Scientist: The target is an ead/Ea22-like family protein from Enterobacteriaceae.

Target sequence: MSNIDKQAIREAAEKAITDNHTQDEWFHYLRCSTPATALALLDELEAVQKTSAARLVAIDTTHKMFQRERDRAEKAEKRIAELEAREVKLPELKMLSDYLAEVTMREREDILVGVRLEFFRALEEAGVKVAAAAGKGEAS

Starting minibinder: GKKKDFEKLKLQIELFLEASSEMKSVVDQFPKDSEDRIIATIILEQWIIKNQQDIKYNYKKIINQ

Co-folded model of the target and the binder:
Amino acid sequence: MSNIDKQAIREAAEKAITDNHTQDEWFHYLRCSTPATALALLDELEAVQKTSAARLVAIDTTHKMFQRERDRAEKAEKRIAELEAREVKLPELKMLSDYLAEVTMREREDILVGVRLEFFRALEEAGVKVAAAAGKGEAS
Amino acid sequence: GKKKDFEKLKLQIELFLEASSEMKSVVDQFPKDSEDRIIATIILEQWIIKNQQDIKYNYKKIINQ
Repeated sequence: MSNIDKQAIREAAEKAITDNHTQDEWFHYLRCSTPATALALLDELEAVQKTSAARLVAIDTTHKMFQRERDRAEKAEKRIAELEAREVKLPELKMLSDYLAEVTMREREDILVGVRLEFFRALEEAGVKVAAAAGKGEAS
Repeated sequence: GKKKDFEKLKLQIELFLEASSEMKSVVDQFPKDSEDRIIATIILEQWIIKNQQDIKYNYKKIINQ
């Protein structure tokens, strides 16, 4: 219903919107553009927008949560500058796009394990001791 | 096609949210204001920012085809 209705409405509207449209073209547009059709298009648009918007909001929410943590630690900026002055580079983590591009990735859980293990390795390389609870997840 | 591109993007977002949450819980185990927590937070925040930018770029690229 929706795909056929959209194409038919677009074609009818394009002909009817011109200043030189015929009466038949105008009445055809009116027949294609019913209240039911308009409501269906609005429902479809709203559903797509809600899904996309919700996903983007979740990403922004995650970022804002870390910004608030960082703001509370603003007095630690002097320590960060000291680390940089020592020419110690903080380890960078592999991006998700790199995991998703690998031909050998099998499941989403394999990716999540890989990201978590790389995070623990990066913490150790930066001199941060990982709590036994994080290592305990493997050892039981 | 566009459907496959959106499916790949959906997986990227789901992995991002789940991995971010898991790593955040590790960061939260460090004492507040400890140097270890600050360093862990910076490492995680940099990863979050880079992946967030990549996800937004991929979304805009698919939409603007």

Colleague: Every structure and binding outcome here comes from computation rather than measurement.

Scientist: What happens with F30W, W47D and I48L in the binder?

Colleague: Predicted affinity falls sharply. In the starting design, our incumbent, Trp47 on helix 2 lies against target Leu93, Leu96 and Val115 and hydrogen-bonds to the Lys94 backbone. Binder loop residue Phe30 meets target Val128, and Ile48 meets target Phe66. The variant cannot be placed reliably. Burying a charged aspartate is a plausible cause, though no substitution is isolated.

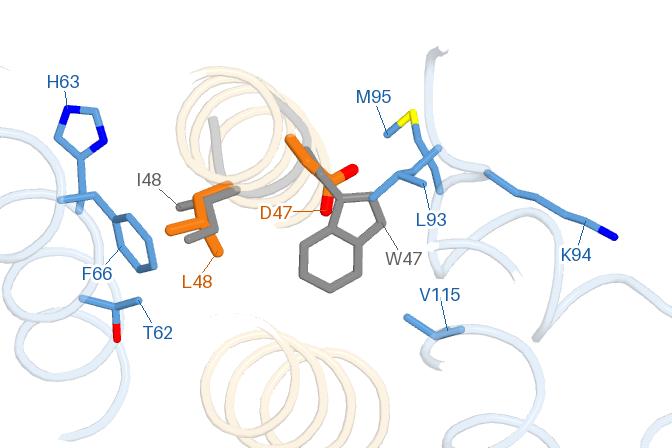
W47D and I48L overlaid on the earlier pose near target Phe66, Leu93 and Val115, with old side chains gray, new ones orange and target residues blue. Dashes in these pictures mark polar contacts in a single prediction; some don't hold up in repeat predictions, and the text doesn't count them.

Scientist: How about I43V, W47L and K56R?

Colleague: The calculation strongly disfavors them. Ile43, also on helix 2, normally nestles among target Pro91, Leu93, Phe119 and Ala122, while Lys56 forms a salt bridge with target Asp60. The new contacts are uncertain. Arginine keeps the charge, so I suspect the smaller residues at 43 and 47 leave hydrophobic space unfilled.

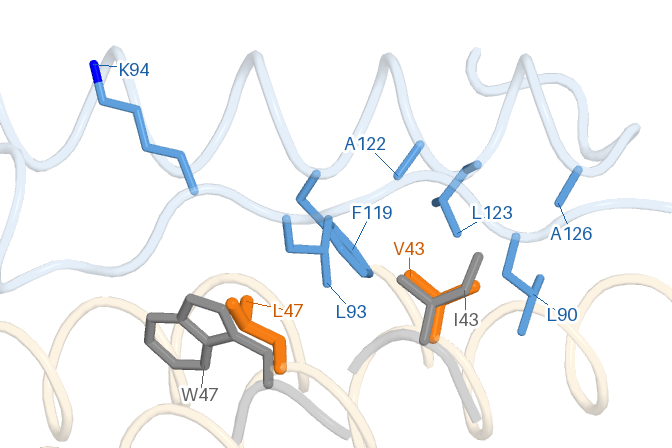
I43V and W47L beside target Leu93, Phe119 and Ala122.

Scientist: And A40L, Q52D and D54E?

Colleague: That variant is predicted to bind far more weakly. Along the incumbent's helix 2, Ala40 grazes target Phe119 and Leu123, Gln52 touches target Ile59 and hydrogen-bonds to Asp60, and Asp54 meets target Met95. Crowding at 40 or repulsion between the new Asp52 and target Asp60 could contribute, but no dependable arrangement emerges.

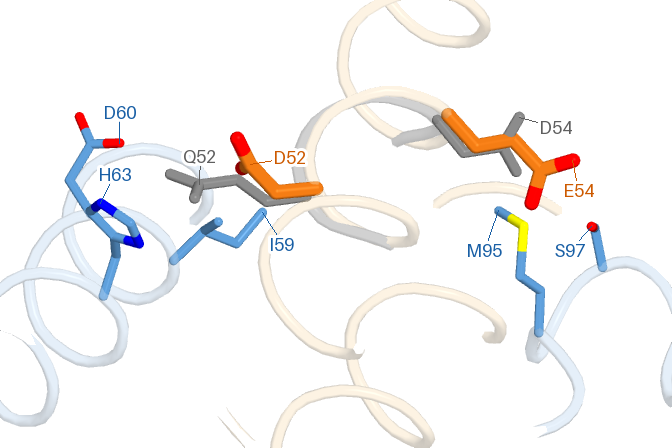
Q52D and D54E overlaid on the earlier pose near target Ile59, Asp60 and Met95.

Scientist: What do F16I, I38K and E45K do?

Colleague: Predicted affinity falls, and the binding geometry becomes unclear. Phe16 on helix 1 originally contacts target Ile59 and Leu96. On helix 2, Ile38 covers target Ala73, Ala76 and Ile80, and Glu45 pairs with target Arg70. One lysine would face a nonpolar patch and the other a like charge, so either might be costly.

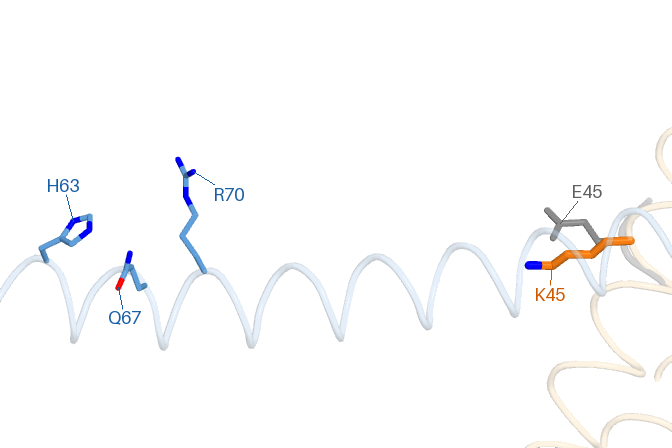
E45K with target His63, Gln67 and Arg70.

Scientist: What about Q12Y, W47I and K50L?

Colleague: They are heavily disfavored by the calculation, which cannot settle the binder's position. In the incumbent, Gln12 on helix 1 touches target Leu100, and Lys50 on helix 2 bridges to target Glu92 beside Met95. Leucine cannot make that salt bridge, and isoleucine lacks Trp47's broad ring. Either loss may matter.

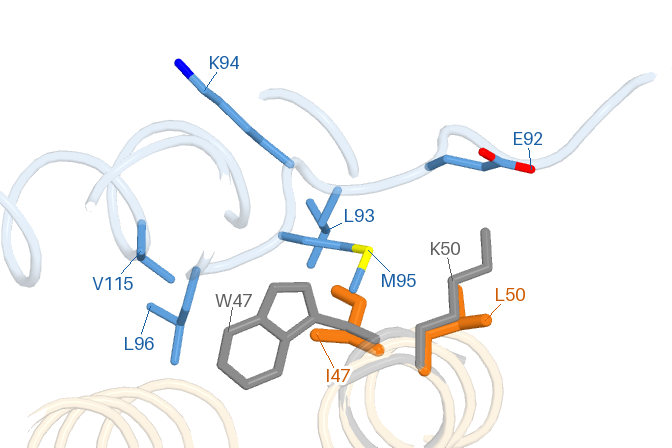
W47I and K50L overlaid on the earlier pose near target Glu92, Leu93 and Val115.

Scientist: Suppose the substitutions are S20N, W47Y and Q52I?

Colleague: Binding is predicted to be weaker. Ser20 on helix 1 only brushes target Thr62 to begin with. Isoleucine at 52 cannot hydrogen-bond to target Asp60, while tyrosine at 47 keeps a ring but brings a hydroxyl toward nonpolar target residues. The ring might explain the milder loss than in earlier variants at 47, though no trustworthy structure confirms it.

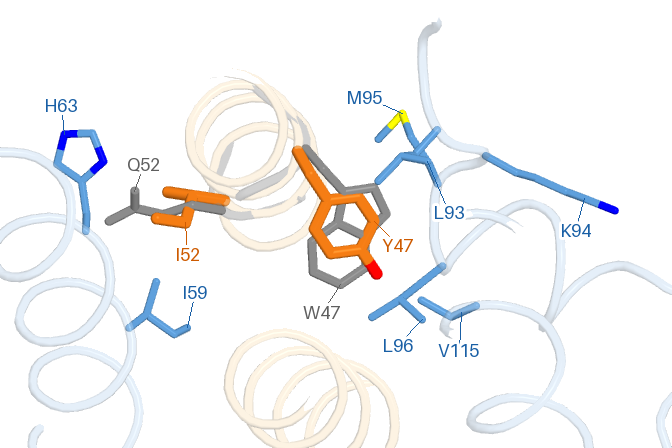
W47Y and Q52I overlaid on the earlier pose near target Ile59, Leu93 and Leu96.

Scientist: How does A40L fare alone?

Colleague: Predicted affinity drops steeply. Binder Ala40 sits just within reach of target Phe119 and Leu123, which might look like room for more hydrophobic contact. Yet leucine alone leaves the complex poorly defined. I infer that the space fits a methyl group and little more.

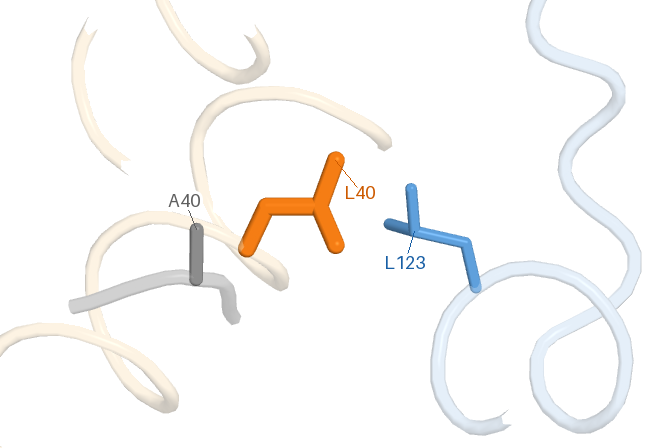
A40L next to target Leu123.

Scientist: And N51H?

Colleague: This variant is predicted to bind more weakly. Asn51 on helix 2 rests against target Met95 and Leu96 and hydrogen-bonds to the Leu96 backbone. Histidine's placement is unresolved, but its larger ring probably cannot reproduce that bond, which depends on distance and direction.

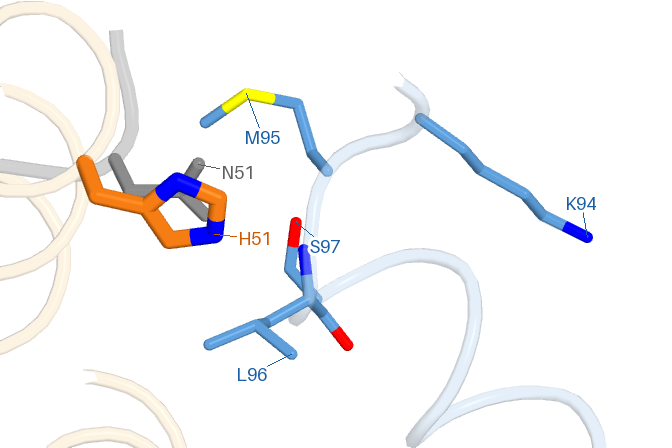
N51H alongside target Met95, Leu96 and Ser97.

Scientist: What comes of K8R, I43R and I48V?

Colleague: The calculation disfavors them, so the starting design remains the incumbent. Lys8 on helix 1 has no consistent partner. Arginine at 43 would put charge into the hydrophobic patch around target Phe119, and valine at 48 would offer target Phe66 less surface. Both explanations are tentative without a reliable complex.

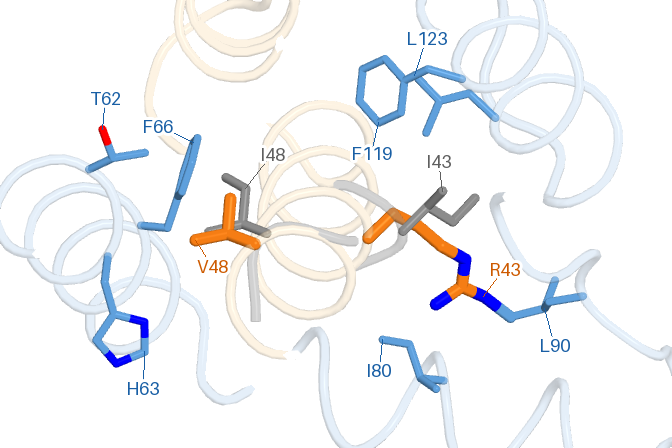
I43R and I48V near target Phe66, Leu90 and Phe119.

Scientist: How about Q12L, K56I and Y59I?

Colleague: Predicted affinity rises, and all three enter the incumbent. Binder Leu12 keeps the contact with target Leu100 and adds Leu96. On helix 2, position 56 trades its salt bridge with target Asp60 for contact with Phe66, and position 59 moves from target Ser52 and Leu56 to Thr62. The changed partners suggest that this end of the binder sits differently along the target helix, where nonpolar side chains suit it.

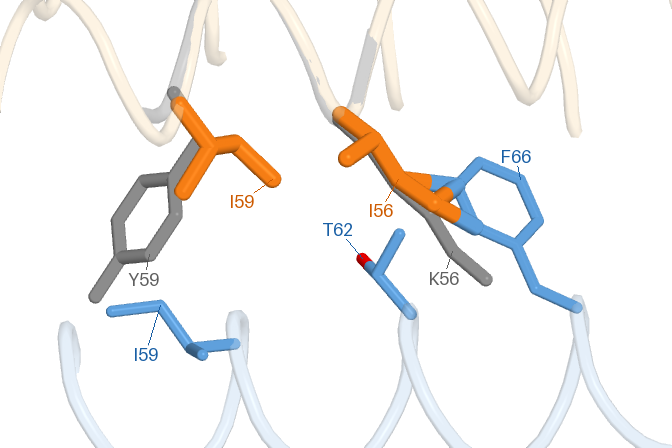
Y59I and K56I near target Ile59, Thr62 and Phe66, with the old binder overlaid on the new pose.

Scientist: What happens with F30K, D36F and I43W?

Colleague: Much weaker binding is predicted, with no clear docking arrangement. Binder Phe30 and Asp36 both touch target Val128 in the incumbent, and Ile43 is surrounded by target Leu90, Leu93, Phe119, Ala122 and Leu123. Tryptophan may overfill that site, while lysine takes a hydrophobic ring from the binder's loop.

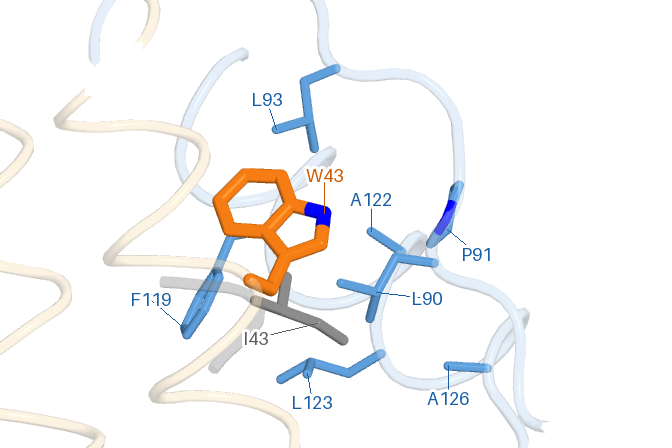
I43W among target Leu90, Leu93, Phe119 and Leu123.

Scientist: And E14D, W47F and K60E?

Colleague: This variant is predicted to bind more tightly and becomes the incumbent. Phe47 retains target Leu93, Leu96 and Val115 without the hydrogen bond to Lys94, suggesting that a nonpolar ring is what counts. On helix 1, Asp14 forms a salt bridge with target Arg108, which Glu14 hardly contacts. Position 60 has no regular partner before or after. Binder Met23 also gains target Leu93, while Leu44 loses target Phe119. No single substitution can take the credit.

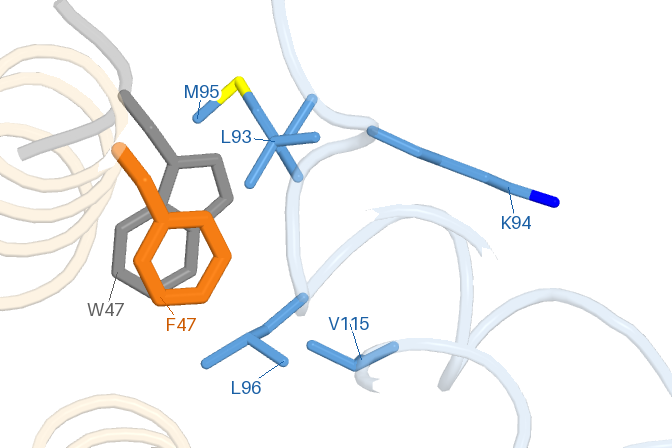
W47F with target Leu93, Lys94, Leu96 and Val115.

Scientist: What do L12Y, F47V and N51L give?

Colleague: A large fall in predicted affinity. All three incumbent residues touch target Leu96, so the changes converge on one area. Valine removes the ring at 47, leucine cannot make Asn51's hydrogen bond to the target backbone, and tyrosine adds bulk at 12. Any could contribute, and the resulting contacts are undetermined.

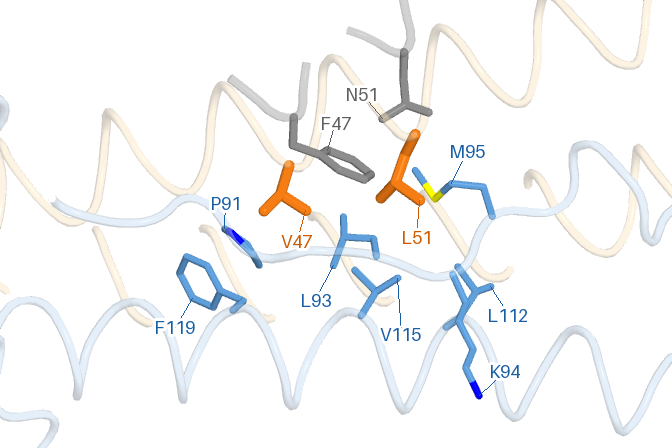
F47V and N51L near target Leu93, Met95 and Val115.

Scientist: What about F16K?

Colleague: Predicted affinity is essentially unchanged, and the incumbent keeps Phe16. Its ring leans on target Leu96, whereas lysine only skims Leu96 and Phe66. Binder Leu12 meanwhile picks up target Ser97. Apparently this ring is dispensable despite lying in the interface.

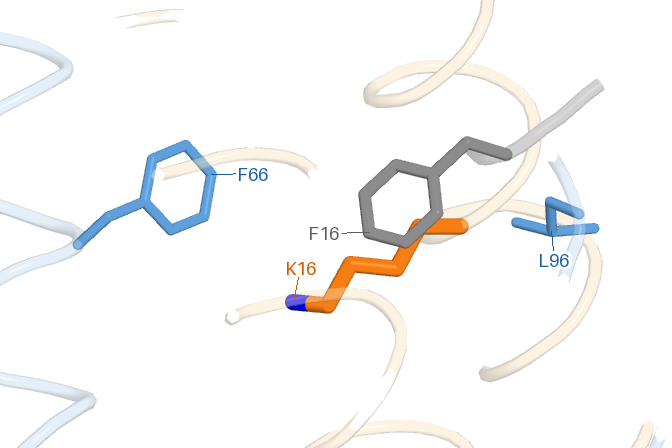
F16K beside target Phe66 and Leu96.

Scientist: How do E18Q, A40L and I56L fare?

Colleague: They are strongly disfavored by the calculation, and the binder's placement is uncertain. Glutamine removes the charge that pairs Glu18, on helix 1, with target Arg108, and leucine at 56 reshapes a side chain facing target Phe66. A40L, near target Phe119 and Leu123, is very damaging alone in the starting design and may suffice to explain this.

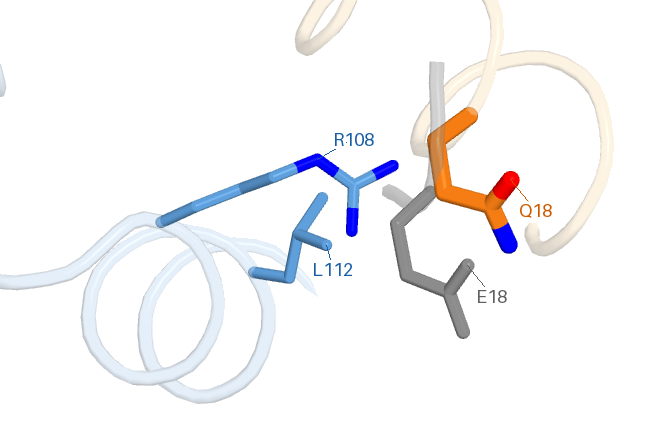
E18Q with target Arg108 and Leu112.

Scientist: And I42A?

Colleague: The calculation favors it, so Ala42 joins the incumbent. This helix 2 position leaves target Arg79 and Ile80 for Leu90. Elsewhere, binder Ile13 gains target Phe66, Ile38 gains target Leu83, and Ile43 gains target Leu90. Trimming the side chain may let the helix settle so that other residues fit better.

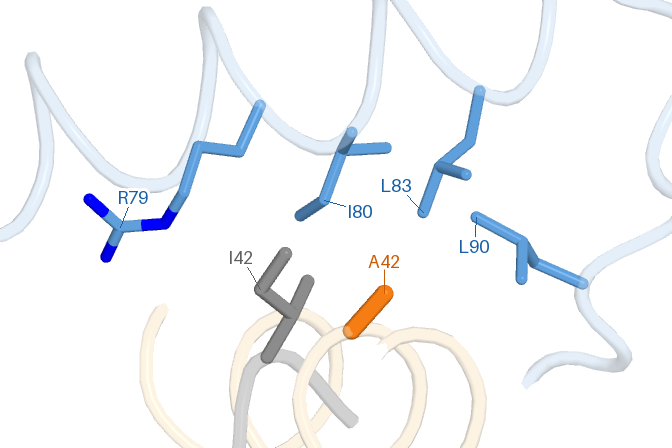
I42A near target Arg79, Ile80, Leu83 and Leu90.

Scientist: What does I59Y do in the binder?

Colleague: Restoring tyrosine lowers predicted affinity, so isoleucine stays. Binder Ile59 contacts target Thr62 and His63, whereas tyrosine reaches target Ala58, Ile59 and Thr62. Binder Gln52 gains target Glu69, but helix 1 suffers: Phe6 loses target Ile59, Ile13 loses target Phe66, and Asp14 loses its bridge to target Arg108. The bulkier ring seems to displace the binder.

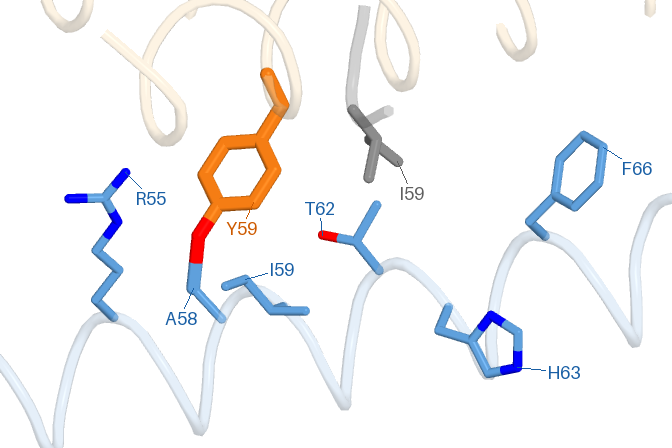
Binder I59Y beside target Ala58, Ile59, Thr62 and His63.

Scientist: How about D36M?

Colleague: Predicted binding is about level, and the incumbent retains Asp36. Either side chain, early in helix 2, touches target Val128. Binder Val27 gains target Phe119 and Phe30 gains target Leu123, but the contacts do not explain why these additions bring no benefit.

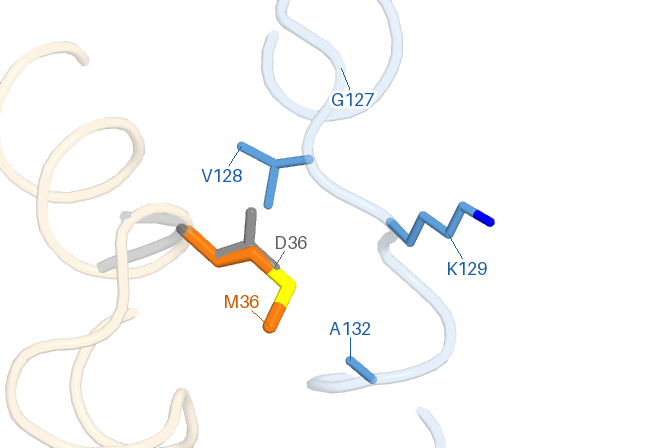
D36M near target Gly127, Val128 and Lys129.

Scientist: Which design is best overall?

Colleague: The one carrying Q12L, E14D, I42A, W47F, K56I, Y59I and K60E. It is predicted to bind far more tightly than the start, with a confidently modelled interface.

Final sequence: GKKKDFEKLKLLIDLFLEASSEMKSVVDQFPKDSEDRIIATAILEQFIIKNQQDIIYNIEKIINQ

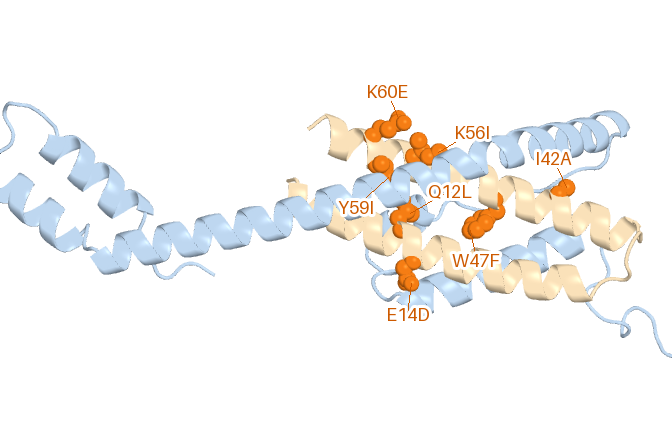
The whole final complex, with the target pale blue, the binder pale orange and side chains that differ from the start as orange spheres.

Scientist: So what does this target want from a binder?

Colleague: The predictions favor a closely fitted hydrophobic center. That means a nonpolar aromatic ring at binder position 47, against target Leu93, Leu96 and Val115, and isoleucine at 43, against target Leu90, Phe119 and their neighbors. Nearby, they favor Asn51 for its hydrogen bond to the target backbone, and small alanines at 40 and 42.

Farther out, the favored design has aliphatic residues at 12 and 15 facing target Leu96 and Leu100, at 56 facing target Phe66, and at 59 facing target Thr62 and His63. Complementary charges border these patches, including binder Asp14 with target Arg108 and binder Lys50 with target Glu92. Positions 16 and 36 each tolerate a very different side chain.

The clearest things to avoid are leucine at 40, histidine at 51 and tyrosine at 59, each of which lowers predicted affinity alone. With less certainty, because those substitutions come in groups, the predictions also argue against resizing or charging position 43, and against aliphatic, charged or hydroxyl-bearing residues at 47.